The binder covers a mixed surface on acyl-homoserine-lactone synthase from Phenylobacterium sp.: a helix and neighboring strand rich in nonpolar side chains, with arginines on one flank and acidic residues on the other. It is a 72-residue minibinder, and each round mutates the best design so far, called the template. All structures and binding outcomes here are computed, with no experimental measurements behind them.

Target sequence: MIQLIAAADRPTFQSELAEMYRQRKRVFVDRLRWEVPVVDGEFEIDQFDTEAAVYLVALGPDGAQLGSARLLPSTRPHLLSEVFPHLCERGVPKGDDVWEITRMCTTPGFQPAQPVRRQIMIAMVEFALLNGIRRFTLVSHMAYLSNILAVGWDCEPLGLPQPHGDQTIGAVVINVTPDTLMLLRKRAGVTGPVLHWTVSHAA

Starting binder: MKNNIKLTERERALLSAFLVMGKDYDEEPDDWFPDSVDDMTDSQVKKYLKMLNELEKMIQPDEFFDGIIAKR

## Round 1: Position 54

What happens with E to D at position 54, in the binder's second helix?

Prediction: Computed binding stays about level, and the template is unchanged. The shorter acid still rests against target P157. Binder K47 loses its hydrogen bond to target G152, and binder K50 its salt bridge to target D154, at no evident cost.

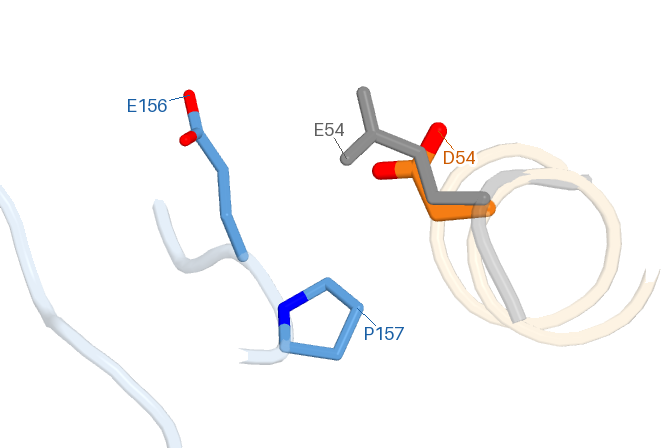
E to D at position 54, with the old side chain gray, the new one orange, and target E156 and P157 blue. The close-ups each come from a single predicted structure, whose polar contacts are dashed; the text goes by what most predictions agree on, which may be fewer bonds.

## Round 2: Position 51

How does M to F at position 51, on the same helix, fare?

Prediction: The mutation is predicted to strengthen binding and joins the template. Methionine lies against target L145, L149, C155, E156 and P157. Phenylalanine keeps these neighbors and also reaches V172, suggesting that its larger, rigid ring fills this mostly nonpolar pocket better.

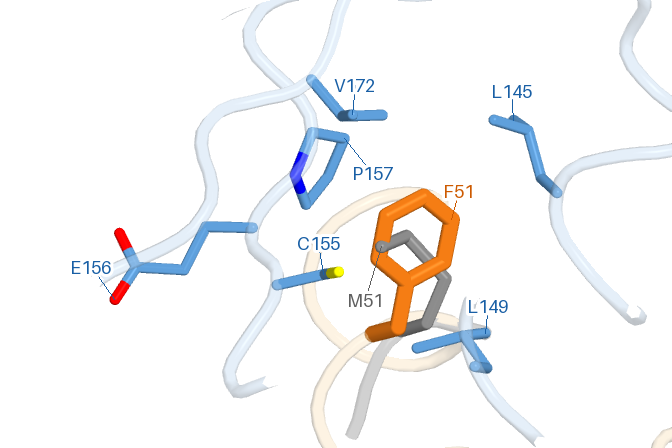
M to F at position 51, among target L145, L149, C155, E156, P157 and V172.

## Round 3: Positions 30 and 61

What about D to E at position 30 with P to A at position 61?

Prediction: Computed binding goes up, and both carry forward. In the binder's loop, E30 retains the salt bridges to target R117 and R118, while its longer chain settles against Q114 and R118. Position 61, in the third helix, has no stable target contact either way. E30 seems the likelier contributor, though neither is tested alone.

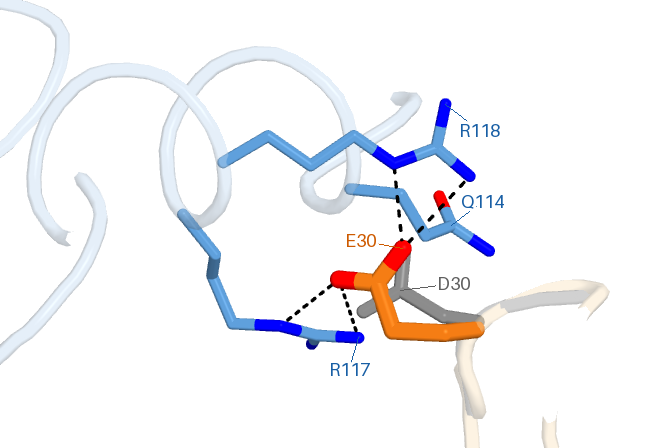
D to E at position 30, beside target Q114, R117 and R118.

## Round 4: Positions 25 and 55

What follows from Y to R at position 25 and L to V at position 55?

Prediction: The pair is predicted to weaken binding, so the template stays. In the first helix, arginine gives up tyrosine's contacts with target H141 and A143, keeping Y144 and hydrogen bonding to N147. The smaller valine touches target P157 but no longer reaches L160. Lost packing at either site may outweigh the new polar contacts.

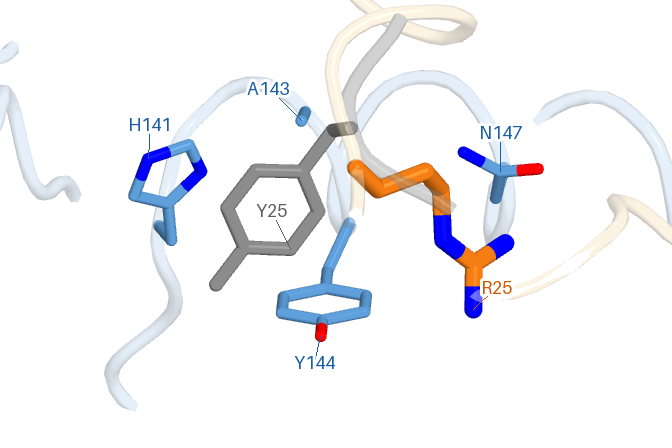
Y to R at position 25, with target H141, A143, Y144 and N147.

## Round 5: Positions 19, 30 and 32

How do L to H at position 19, E to S at position 30 and W to Y at position 32 combine?

Prediction: Computed binding falls sharply, and none is kept. Serine cannot make glutamate's salt bridges to target R117 and R118, and tyrosine loses tryptophan's reach to target M121 and A150. Position 19 only grazes the target to begin with, so the loop changes are the likelier cause.

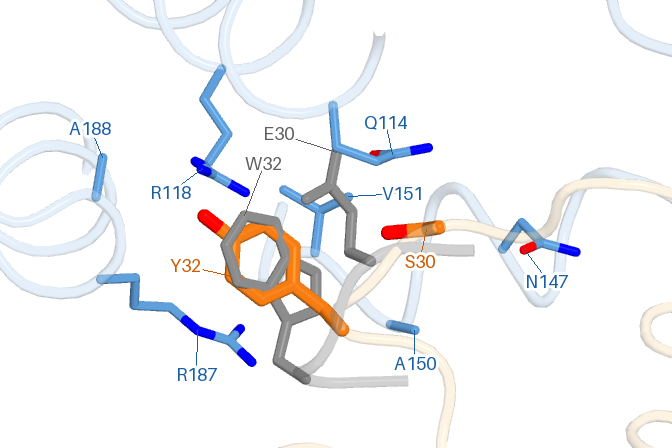
W to Y at position 32 and E to S at position 30, near target R118, N147, A150, V151 and R187.

## Round 6: Positions 19, 22 and 33

What comes of L to Q at position 19, G to N at position 22 and F to H at position 33?

Prediction: This variant is predicted to bind much more weakly and is dropped. Binder Q19 and H33 hydrogen bond to target S146, and binder N22 meets target A143. However, the backbone of binder F18 loses its bond to S146, and binder D26 its salt bridge to target R117. Replacing glycine so near the target may crowd the first helix, but the mutations are not separated.

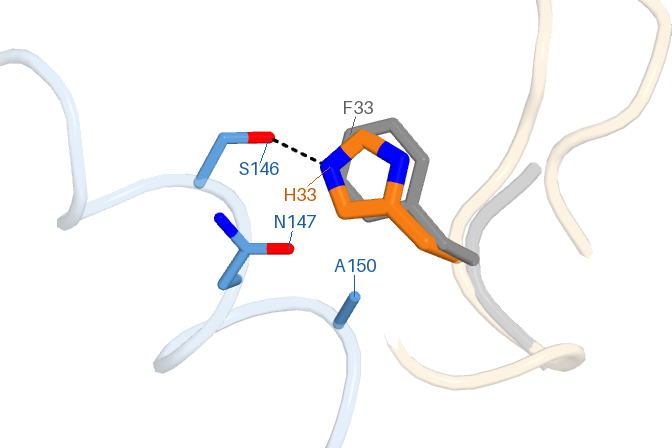
F to H at position 33, alongside target S146, N147 and A150.

## Round 7: Positions 58 and 60

What do M to Y at position 58 and Q to G at position 60 do in the loop after the second helix?

Prediction: The predicted effect is positive, and both enter the template. Tyrosine keeps methionine's contacts with target E89, G159 and L160, adds R90 and L158, and hydrogen bonds to the backbone of P157 and L158. A ring with a polar tip plausibly suits this exposed backbone. Glycine only brushes L160, though its flexibility could contribute.

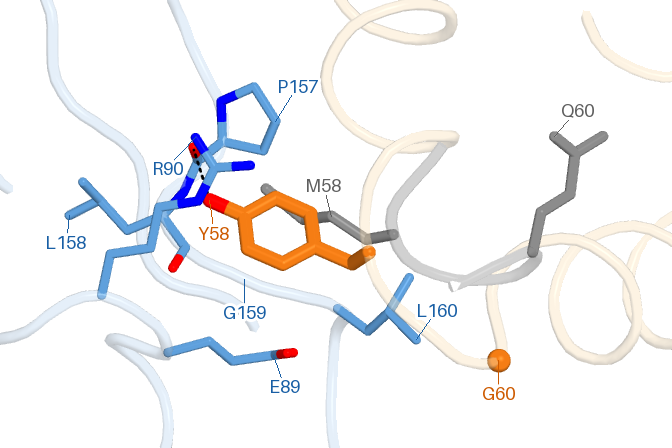
M to Y at position 58 and Q to G at position 60, with target E89, R90 and P157 through L160.

## Round 8: Positions 3, 33 and 47

Where do N to Y at position 3, F to N at position 33 and K to A at position 47 lead?

Prediction: Computed binding hardly moves, and the template stands. Asparagine trades the ring's packing against target S146, N147 and A150 for a hydrogen bond to N147. Positions 3 and 47 have little or no contact before or after. The ring at 33 appears dispensable, at least in this combination.

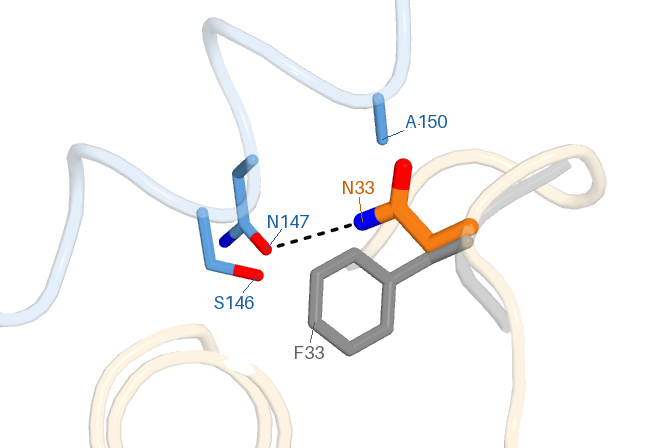
F to N at position 33, next to target S146, N147 and A150.

## Round 9: Positions 25, 26 and 51

What is the effect of Y to H at position 25, D to N at position 26 and F to Q at position 51?

Prediction: The set is predicted to be very harmful and is discarded. The binder cannot be placed reliably, so its new contacts are unknown. The mutations shrink the ring beside target H141, A143 and Y144, remove the charge paired with R117, and make the pocket residue polar. Any of these could matter.

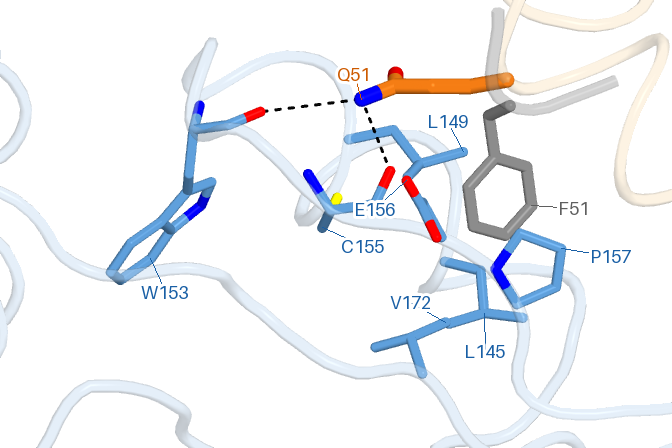
F to Q at position 51, with target residues including L145, L149, C155 and V172.

## Round 10: Position 54

What does a charge reversal, E to K at position 54, do?

Prediction: It is predicted to be harmless but brings no clear gain and is not adopted. Lysine stays against target P157 and adds a salt bridge to E156. Competition from water may leave that pairing worth little.

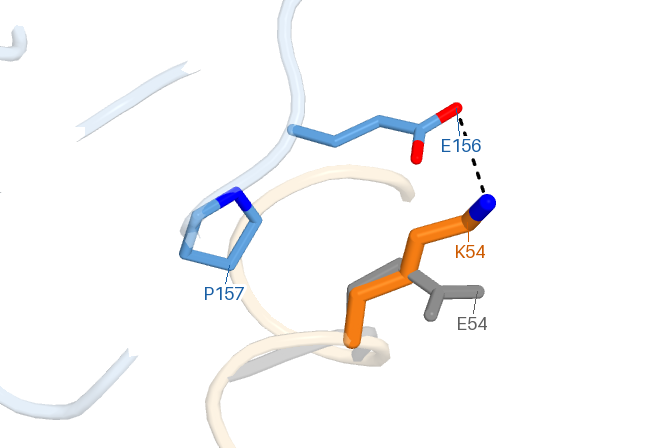
E to K at position 54, beside target E156 and P157.

## Round 11: Positions 18, 32 and 48

How does the binder respond to F to Q at position 18, W to E at position 32 and Y to I at position 48?

Prediction: Computed binding goes down steeply, and the template is retained. Glutamate forms salt bridges with target R118 and R187 but loses tryptophan's contacts with A150 and V151. Isoleucine keeps target L149 while giving up S146 and A150, and glutamine bonds to the backbone of target M142. The new polar contacts apparently cannot replace the aromatic packing.

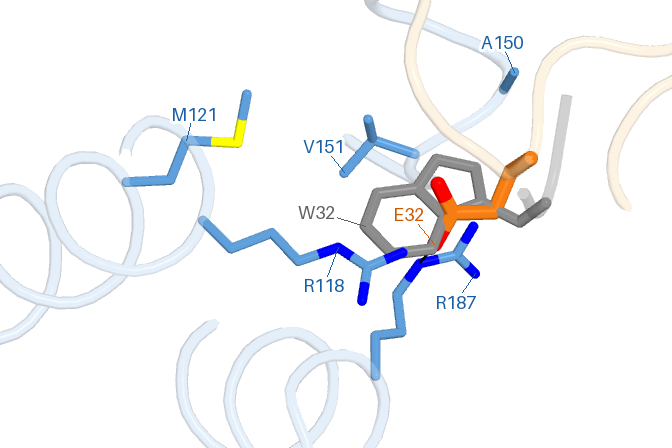
W to E at position 32, among target R118, M121, A150, V151 and R187.

## Round 12: Positions 41, 48 and 59

What results from T to S at position 41, Y to F at position 48 and I to P at position 59?

Prediction: The design is predicted to bind more tightly and becomes the template. In the second helix, phenylalanine loses tyrosine's hydrogen bond to the target S146 backbone but still covers S146, L149 and A150. Position 41 makes no lasting contact, proline skims target E89 and L160, and binder K50 regains a salt bridge to target E156. These contacts do not clearly explain the gain.

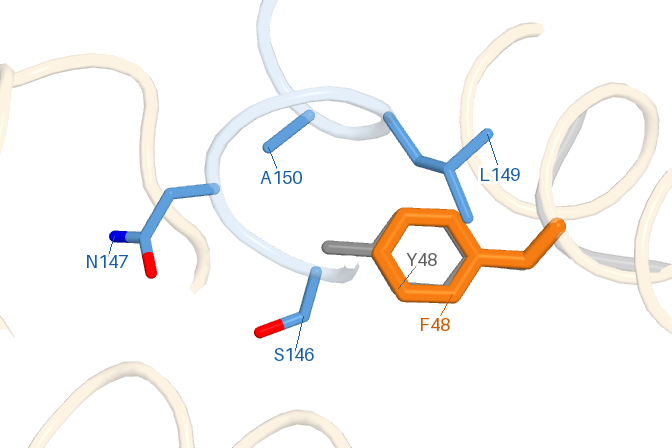
Y to F at position 48, with target S146, N147, L149 and A150.

## Round 13: Position 47

Does K to T at position 47 change anything?

Prediction: The predicted effect is neutral, so lysine stays. Threonine exchanges a hydrogen bond to the target G152 backbone for packing against L149 and G152, apparently an even trade.

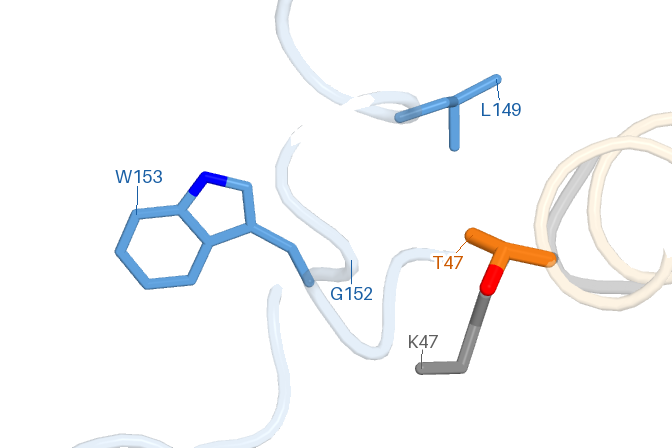
K to T at position 47, near target L149, G152 and W153.

## Round 14: Position 51

How does F to K at position 51 play out?

Prediction: It is predicted to weaken binding greatly, and phenylalanine remains. Lysine touches target L149 and C155 and bonds to the C155 backbone, but loses L145, E156, P157 and V172. Placing a charge in this greasy pocket while filling it poorly probably explains the drop.

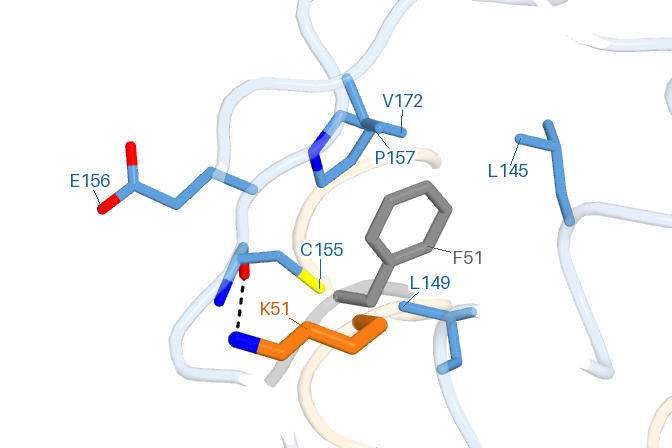
F to K at position 51, among target L145, L149, C155, E156, P157 and V172.

## Round 15: Positions 62 and 72

What about D to E at position 62 and R to L at position 72?

Prediction: Computed binding is essentially unchanged, and neither is kept. These sites, in the third helix and at the chain's end, make no persistent target contact before or after.

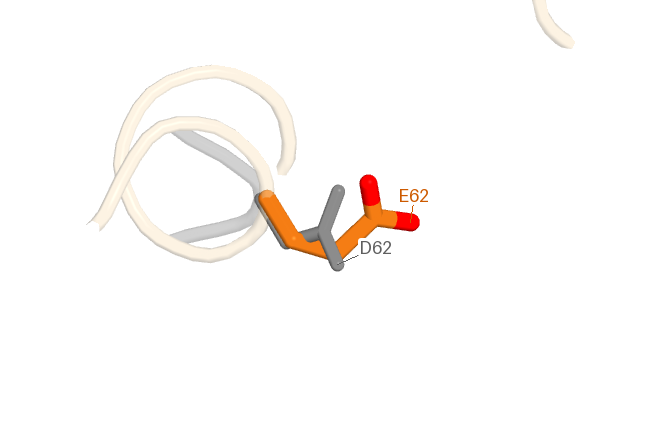
D to E at position 62, with no target residue near enough to draw.

## What this target wants

The best design comes from round 12 and is predicted to bind much more tightly than the start, with a confidently modelled interface. Its new residues are E30, S41, F48, F51, Y58, P59, G60 and A61.

Final binder: MKNNIKLTERERALLSAFLVMGKDYDEEPEDWFPDSVDDMSDSQVKKFLKFLNELEKYPGADEFFDGIIAKR

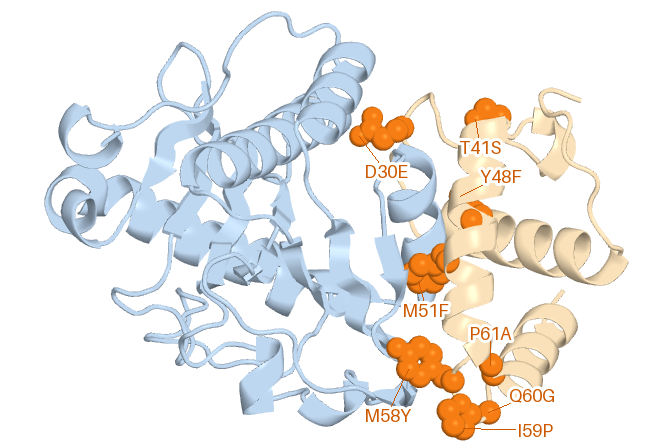
The final complex, with the target pale blue, the binder pale orange and side chains that differ from the start as orange spheres.

The predictions most clearly favor a large nonpolar ring at binder position 51, in the pocket lined by target L145, L149 and V172. Single mutations support this: phenylalanine outperforms methionine, and lysine does far worse.

Other preferences come from combined mutations and are less certain. They point to tryptophan at 32 between the target's arginines and A150 and V151, phenylalanine at 48 over S146, L149 and A150, tyrosine at 25 beside Y144, and tyrosine at 58 along the backbone of P157 and L158. Glutamate at 30 appears to suit target R117 and R118.

Binder positions 47 and 54 tolerate the substitutions tried, and an extra salt bridge or hydrogen bond does not guarantee better computed binding. The predictions favor keeping the binder's loop acidic at 26 and 30, and avoiding smaller or charged replacements for the rings at 25, 32, 48 and 51.